# A nanobody against an HPt domain-containing protein

The nanobody covers a helical surface of an HPt domain-containing protein from Micrococcaceae, where hydrophobic side chains lie among polar and charged ones. All structures and binding effects here are computed rather than measured.

Target sequence: MVNATAPLVCIETLLELEESLGGERHLTRSFVSQYIEMWPQRFDRIYTAIVSGNNADALDSALSLRSSALMVGAAQLGELTNDLIQLLDCRSHPEATRKMASLLSCGNQTVGHLRTLCLCLDKP

Starting nanobody: QVQLVESGGGLVQAGGSLRLSCAASGITLSSAHVGWYRQAPGKERELVAGITPLTGSPYYADSVKGRFTISRDNAKNTVYLQMNSLKPEDTAVYYCAANRFGPEPYDYWGQGTQVTVSS

The two are predicted to dock like this:
């Protein structure tokens, strides 16, 4: 479960995101800030789909979370989301629910780290 | 020593209303996923309504959407299920359940309250 080789946030990926946004630092901050603000809704969508027995919605929501995590460099969150997707493909409901606890902890830490990185990009 | 105690069940005619209560002790419902489930004789237990863990939004099974309303009173550490326009197919034992996130997730269940809807 714990992967010590993956960073919580991959800085190189954030630099690539900035480059893809034309090198505009304020656009990068805005993109990351929106990601941070949407995290509670992204988590809740997956969880409610699982407990409602809607496996298709759970998979769709988890795939969306993985894609967005990769875009902001959230490597550990991306790996945990891959684990969740595998459990949902196998319809392992109790294990998927346990993975959601790990996902919550990792996502909260990721958001905290991204918030700190945005402050460093914004010089006083 | 988590306890969930349901109340408010009973016998009601079709078209009527009931309000179920779930009082919790040993767990803070505002920091847990909380929901109502029901089980009719010979059927599997099913989710009826819940409150989302992080945003605190209510959600419902399709069969009760528009008729049932879940709410939470944090001061009383209590969750409610307002059931309107009741139908005979709503007849079941209704359970309050709470899930607390952690290294080993825990599911806590009440003993249930009987709801019987007569035609």
């Amino acid at each position: 479960m714990v992967n010590a080789t993956a960073p919580l946030v991959c800085i190189e990926t954030l630099l690539e995101l900035e480059e893809s946004l034309g090198g505009e630092r304020h656009l990068t901050r805005s993109f990351v800030s929106q990601y941070i603000e949407m995290w509670p809704q992204r988590f809740d969508r997956i969880y409610t789909a699982i407990v409602s027995g809607n496996n298709a919605d759970a998979l769709d929501s988890a795939l969306s979370l993985r894609s967005s995590a990769l875009m902001v460099g959230a490597a550990q969150l991306g790996e945990l989301t891959n684990d969740l997707i595998q459990l949902l493909d196998c319809r392992s409901h109790p294990e998927a629910t346990r993975k959601m606890a790990s996902l919550l902890s990792c996502g909260n830490q990721t958001v905290g780290h991204l918030r700190t990185l945005c402050l460093c990009l914004d010089k006083p | 020593q988590v306890q969930l105690v349901e109340s408010g069940g009973g016998l009601v005619q079709a078209g009527g209303s009931l309000r179920l209560s779930c009082a919790a002790s040993g767990i803070t419902l505002s920091s847990a996923h909380v929901g109502w489930y029901r089980q009719a004789p010979g059927k599997e237990r099913e989710l009826v309504a819940g409150i989302t863990p992080l945003t605190g939004s209510p959600y419902y099974a399709d069969s009760v959407k528009g008729r049932f309303t879940i709410s939470r009173d944090n001061a009383k550490n209590t969750v409610y299920l307002q059931m309107n326009s009741l139908k005979p197919e709503d007849t079941a034992v209704y359970y309050c359940a709470a899930n607390r996130f952690g290294p080993e997730p825990y599911d806590y269940w009440g003993q249930g309250t009987q709801v019987t809807v007569s035609s």

Numbering is sequential along each chain, not by an antibody scheme. Each mutant edits the working design, the best binder so far, and its edits are discarded unless stated otherwise.

## CDR2, CDR3 and the helical face

Q: Binder Tyr59 rests on target Thr48, Phe101 on target Phe43, Tyr47, Ala101 and Leu104, and Gly102 grazes target Ala101. Does p.Tyr59Arg + p.Phe101Trp + p.Gly102Ser make a better binder?

A: No, a far worse one is predicted, with no reliable pose. Tryptophan may be too bulky for phenylalanine's site.

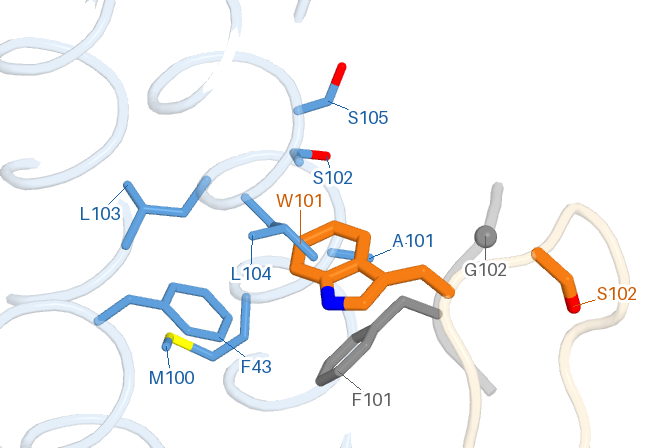
Overlay of p.Phe101Trp + p.Gly102Ser near target Phe43, Ala101 and Leu104, with old side chains gray, new ones orange and target residues blue. Throughout, dashed lines are the polar contacts of just the one model drawn; some don't hold up in repeat predictions, and the text doesn't count them.

Q: Binder Leu54 contacts target Pro40, Phe43, Asp44 and Leu104, while Asn99 brushes target Tyr47, one of Phe101's partners. Is p.Leu54Val + p.Asn99Lys + p.Phe101Met beneficial, detrimental or neutral?

A: Detrimental, by prediction. Val54 loses target Leu104, Met101 touches only target Tyr47 and Met100, and Lys99 hardly engages. Binder Thr52 also leaves target Thr48. Thinner hydrophobic packing is the likely cost.

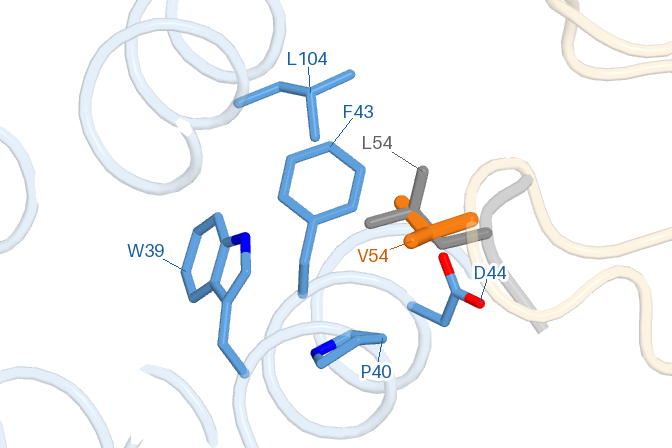
p.Leu54Val beside target Pro40, Phe43 and Leu104.

Q: Binder Thr55 hydrogen-bonds to target Asp44, Gly56 skims it, and Phe101 meets target Phe43. What happens to binding with p.Thr55Met + p.Gly56Asp + p.Phe101Tyr?

A: Predicted binding gets much weaker, and placement is uncertain. Methionine lacks threonine's hydroxyl, and the new aspartate may repel target Asp44.

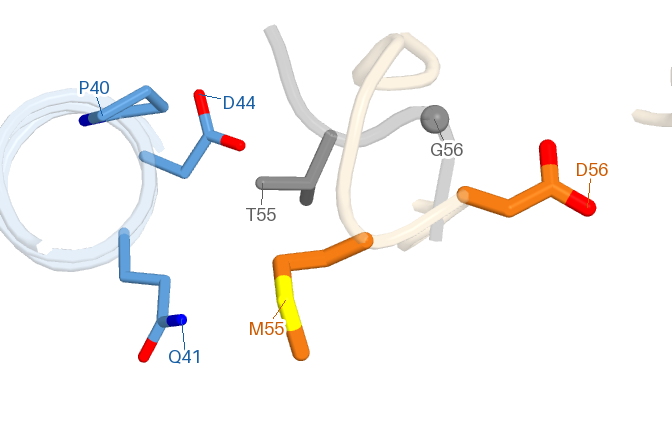
p.Thr55Met + p.Gly56Asp beside target Pro40, Gln41 and Asp44.

## Around target Tyr47 and Asp44

Q: Binder His33 lies against target Tyr47 and Pro105 against target Arg98; Asp107 has no steady partner. Does p.His33Ala + p.Pro105Tyr + p.Asp107Arg improve binding?

A: Yes, in the prediction, and this becomes the working design. Ala33 keeps target Tyr47, Tyr105 covers target Thr97 and Arg98, and Arg107 grazes target Tyr47 and Val51. Binder Asn99 gains a hydrogen bond to target Tyr47, and Pro53 reaches target Asp44. A smaller residue 33 may let the loops settle while tyrosine widens the contact, but no edit is isolated.

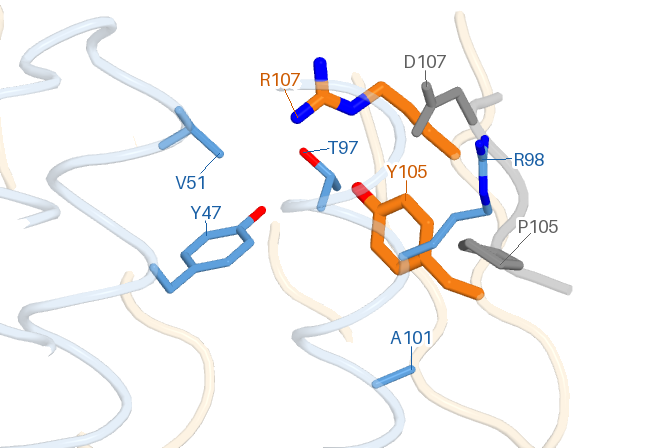
p.Pro105Tyr + p.Asp107Arg beside target Tyr47, Val51, Thr97 and Arg98.

Q: Binder Thr52 hydrogen-bonds to target Asp44, Pro53 sits on target Phe43, Asp44 and Tyr47, and Tyr105 on target Thr97 and Arg98. Does p.Thr52Arg + p.Pro53Gln + p.Tyr105Leu undermine the working design?

A: Yes, predicted binding falls sharply, leaving no trustworthy pose. Longer polar side chains may crowd CDR2 against the helix.

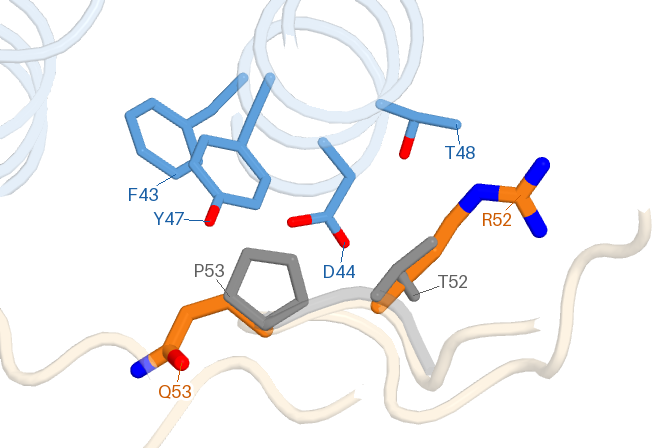
p.Thr52Arg + p.Pro53Gln beside target Phe43, Asp44 and Tyr47.

Q: Binder Pro53 and Leu54 share target Phe43 and Asp44, while Tyr59 covers target Thr48 and Val51. Does p.Pro53Lys + p.Leu54Phe + p.Tyr59Phe make a better binder?

A: No, a much worse one is expected, and its position is unresolved. Burying lysine's charge against aromatic rings is plausibly costly.

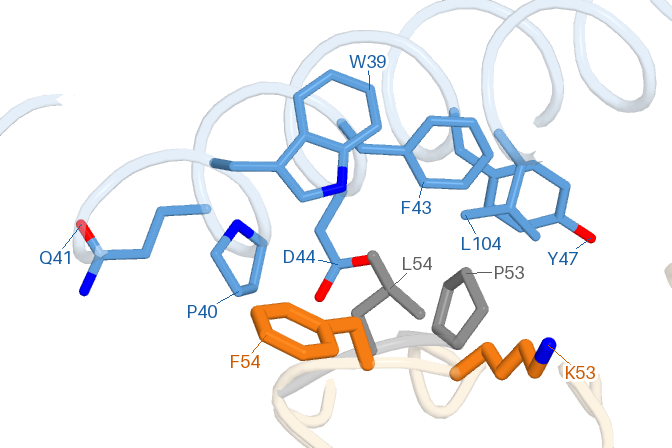
Overlay of p.Pro53Lys + p.Leu54Phe near target Phe43, Asp44 and Tyr47.

Q: Binder Thr55 touches target Pro40, Gln41 and Asp44, Gly56 brushes that aspartate, and Tyr59 meets target Thr48 and Val51. Which label fits p.Thr55His + p.Gly56Lys + p.Tyr59His: beneficial, detrimental or neutral?

A: Strongly detrimental, as computed. No dependable contacts emerge, but the turn over target Asp44 may need threonine's hydroxyl or glycine's flexibility.

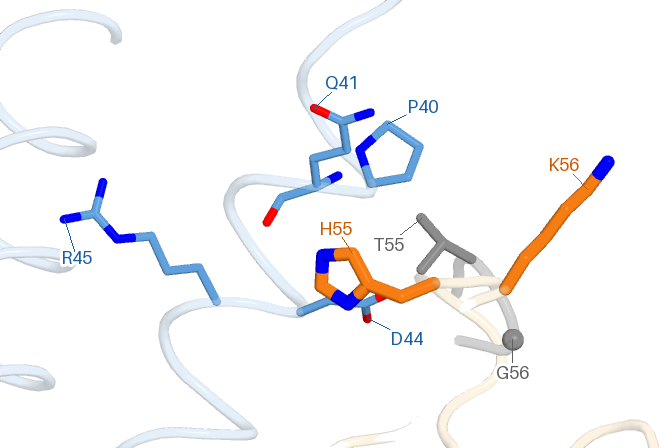
Overlay of p.Thr55His + p.Gly56Lys near target Pro40, Gln41 and Asp44.

Q: Binder Ala33 and Pro53 both touch target Tyr47, and Tyr105 touches target Thr97 and Arg98. What happens with p.Ala33Val + p.Pro53Glu + p.Tyr105Phe?

A: Modelled binding gets far weaker, and the nanobody sits differently. Val33 meets target Ser20 and Met71, Glu53 hydrogen-bonds to target Arg42 and Ser64, and Phe105 meets target Glu16. Repulsion between glutamate and target Asp44 may disfavor the original site.

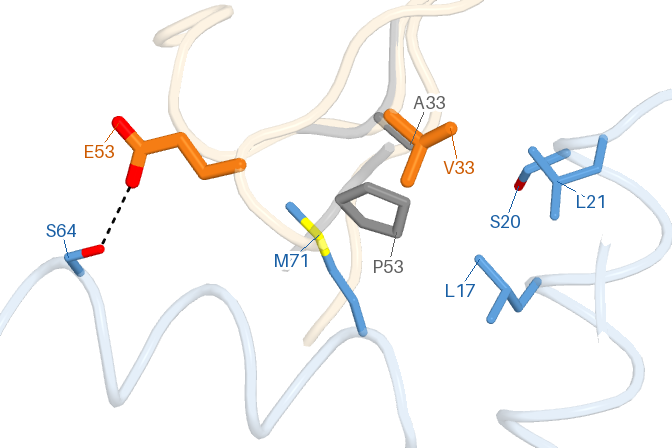
Overlay of p.Ala33Val + p.Pro53Glu near target Ser20, Ser64 and Met71.

## Around target Phe43 and Leu104

Q: Binder Pro53 and Leu54 lie on target Phe43 and Asp44, and Asn99 hydrogen-bonds to target Tyr47. Does p.Pro53Leu + p.Leu54Met + p.Asn99Ala improve binding?

A: Yes, by prediction, and these edits carry forward. Leu53 contacts target Phe43 and Leu104, with a backbone hydrogen bond to target Asp44. Met54 keeps leucine's contacts and adds target Trp39. Ala99 only skims target Tyr47, which binder Tyr105 now leans on and hydrogen-bonds to, while Phe101 gains target Met100. Fuller hydrophobic coverage probably explains the joint gain.

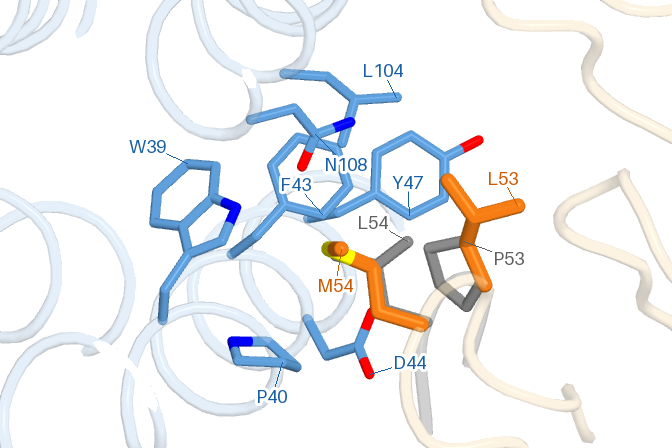
p.Pro53Leu + p.Leu54Met beside target Trp39, Phe43 and Leu104.

Q: Binder Thr52 hydrogen-bonds to target Asp44, Met54 reaches target Trp39, and Arg107 grazes target Tyr47, Val51 and Thr97. Does p.Thr52Gly + p.Met54Leu + p.Arg107Glu undermine the working design?

A: No, predicted binding keeps pace, though the edits are not kept. Gly52 loses the hydrogen bond, Leu54 still reaches target Trp39, and Glu107 stays marginal. Binder Tyr105 loses its packing against target Tyr47, but Leu47 gains target Val51 and Thr55 presses against target Asp44, perhaps compensating.

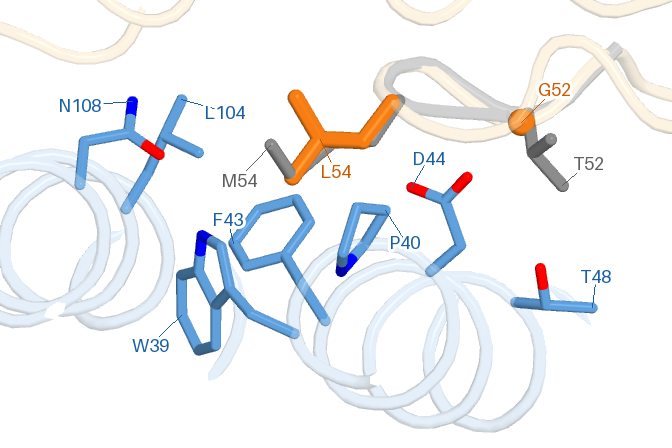
p.Thr52Gly + p.Met54Leu beside target Trp39, Phe43 and Asp44.

Q: Binder Leu53 and Phe101 share target Phe43 and Leu104, and Gly102 brushes target Ala101. Does p.Leu53Asp + p.Phe101Leu + p.Gly102Gln make a better binder?

A: No, a far worse one is predicted, without a credible pose. Aspartate probably suits neither the hydrophobic patch nor nearby target Asp44.

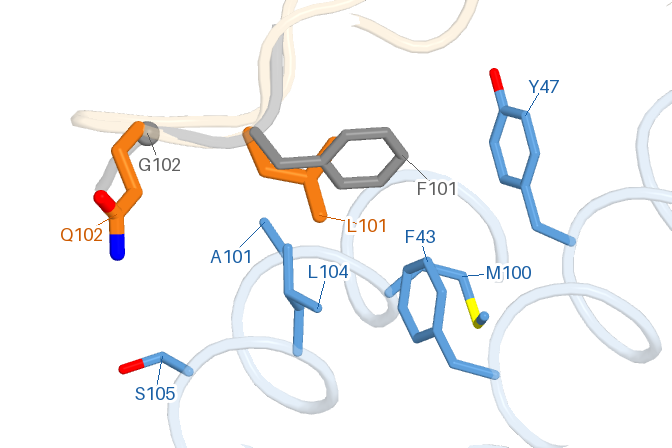
Overlay of p.Phe101Leu + p.Gly102Gln near target Phe43, Tyr47 and Ala101.

Q: Binder Leu53 and Met54 cover target Phe43 and Leu104, while Arg107 skims target Tyr47, Val51 and Thr97. Is p.Leu53Lys + p.Met54Val + p.Arg107Tyr beneficial, detrimental or neutral?

A: Highly detrimental in the prediction, with no settled placement. Charged lysine and short valine likely cover this nonpolar surface poorly.

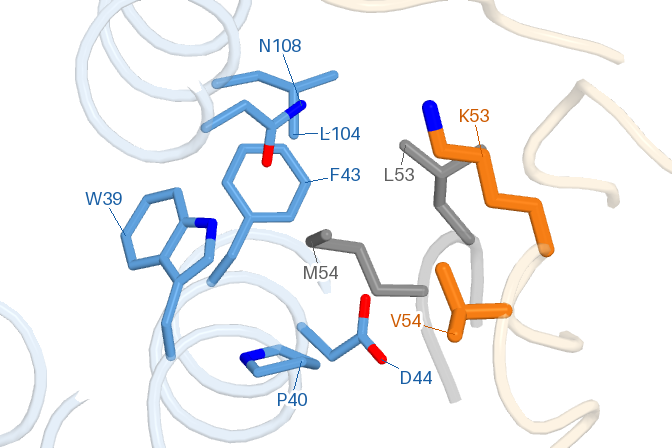
Overlay of p.Leu53Lys + p.Met54Val near target Trp39, Phe43 and Leu104.

## CDR3 and its neighboring loops

Q: Binder Leu53 and Phe101 meet at target Phe43 and Leu104, and Tyr59 rests on target Thr48 and Val51. What happens with p.Leu53Ile + p.Tyr59Met + p.Phe101Trp?

A: Computed binding weakens greatly, and the pose is uncertain. All three replacements are hydrophobic, suggesting that shape matters too.

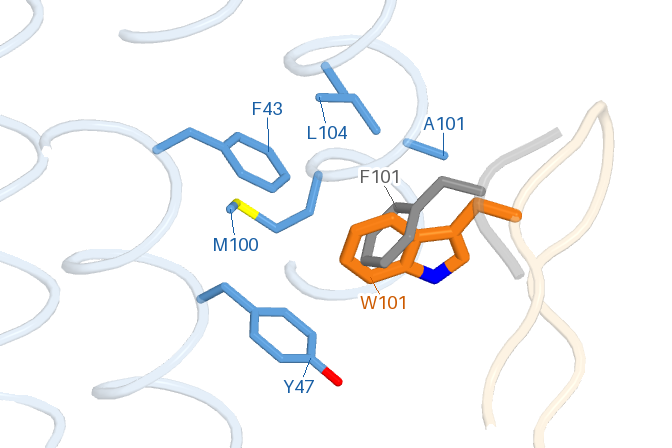
p.Phe101Trp beside target Phe43, Tyr47 and Met100.

Q: Binder Leu53 touches target Phe43 and Leu104, Phe101 those plus target Tyr47, Met100 and Ala101, and Glu104 grazes that alanine. Does p.Leu53Pro + p.Phe101Tyr + p.Glu104Gln improve binding?

A: No, predicted binding is much worse. Pro53 contacts target Phe43 and Tyr47, Tyr101 loses target Phe43 and Met100, and Gln104 has no steady partner. Binder Tyr105 loses its hydrogen bond. Since proline served earlier, the added hydroxyl at 101 is a suspect, though losing leucine may contribute.

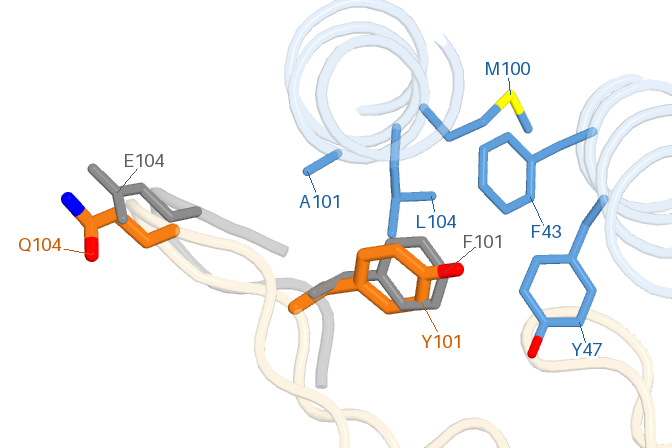
p.Phe101Tyr + p.Glu104Gln beside target Phe43, Tyr47 and Ala101.

Q: Binder Met54 and Phe101 contact target Phe43 and Leu104, and Ala99 brushes target Tyr47. Does p.Met54Leu + p.Ala99Ile + p.Phe101Lys undermine the working design?

A: Yes, severely, in a prediction that yields no convincing pose. Leucine is tolerated at 54 elsewhere, so buried charge at 101 or crowding at 99 seems likelier.

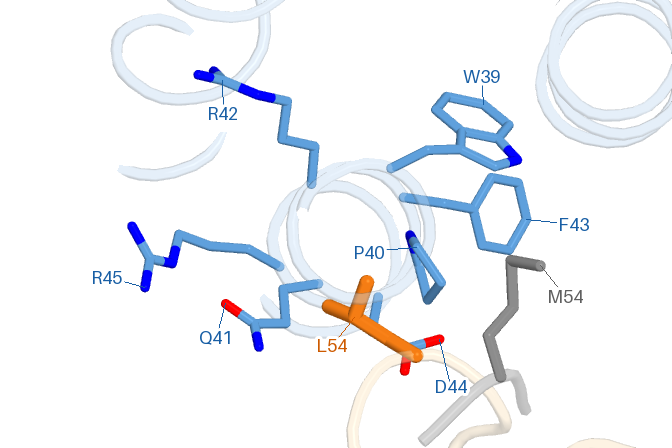
Overlay of p.Met54Leu near target Trp39, Pro40 and Phe43.

Q: Binder Ala33 touches target Tyr47, Met54 spans target Trp39, Pro40, Phe43, Asp44 and Leu104, and Glu104 skims target Ala101. Does p.Ala33Phe + p.Met54Asn + p.Glu104Tyr make a better binder?

A: No, a far worse one is expected, with no reliable placement. Phenylalanine may crowd target Tyr47, and asparagine probably sacrifices hydrophobic packing.

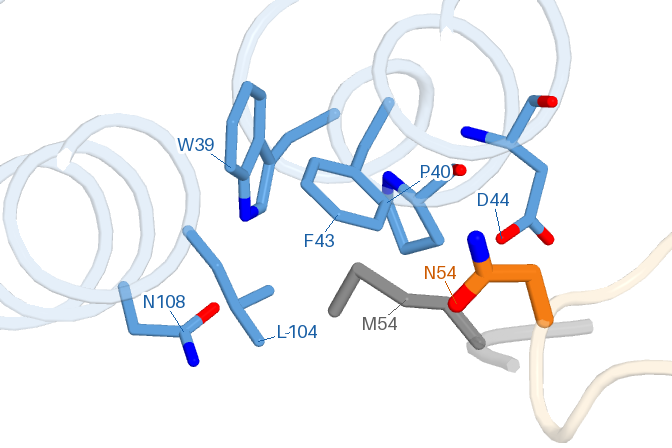
Overlay of p.Met54Asn near target Trp39, Phe43 and Leu104.

## The whole interface

The best design carries p.His33Ala + p.Pro53Leu + p.Leu54Met + p.Asn99Ala + p.Pro105Tyr + p.Asp107Arg. It is predicted to bind far better than the start, with a confidently modelled interface.

Final nanobody: QVQLVESGGGLVQAGGSLRLSCAASGITLSSAAVGWYRQAPGKERELVAGITLMTGSPYYADSVKGRFTISRDNAKNTVYLQMNSLKPEDTAVYYCAAARFGPEYYRYWGQGTQVTVSS

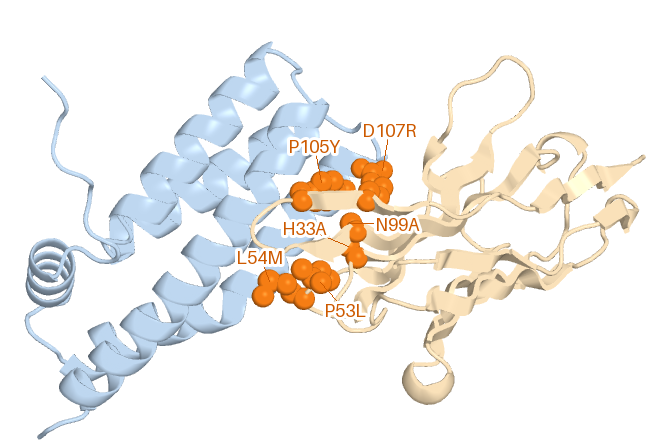
The final complex, with the target pale blue, the binder pale orange and side chains changed from the start as orange spheres.

The predictions favor hydrophobic coverage of target Phe43 and Leu104, using leucine at binder position 53, methionine or leucine at 54, and phenylalanine at 101. They favor hydrogen bonds to target Asp44 from the CDR2 backbone and Thr55. Around target Tyr47, they favor small binder residues at 33 and 99 together with Tyr105, while Tyr59 covers target Thr48 and Val51. Binder position 107 appears to accept either charge, and Thr52's hydrogen bond seems dispensable.

The predictions disfavor charged or polar residues at binder positions 53 and 54, larger ones at 55 and 56, and every tested replacement of Phe101. Because the edits always come in groups, these preferences remain inferences.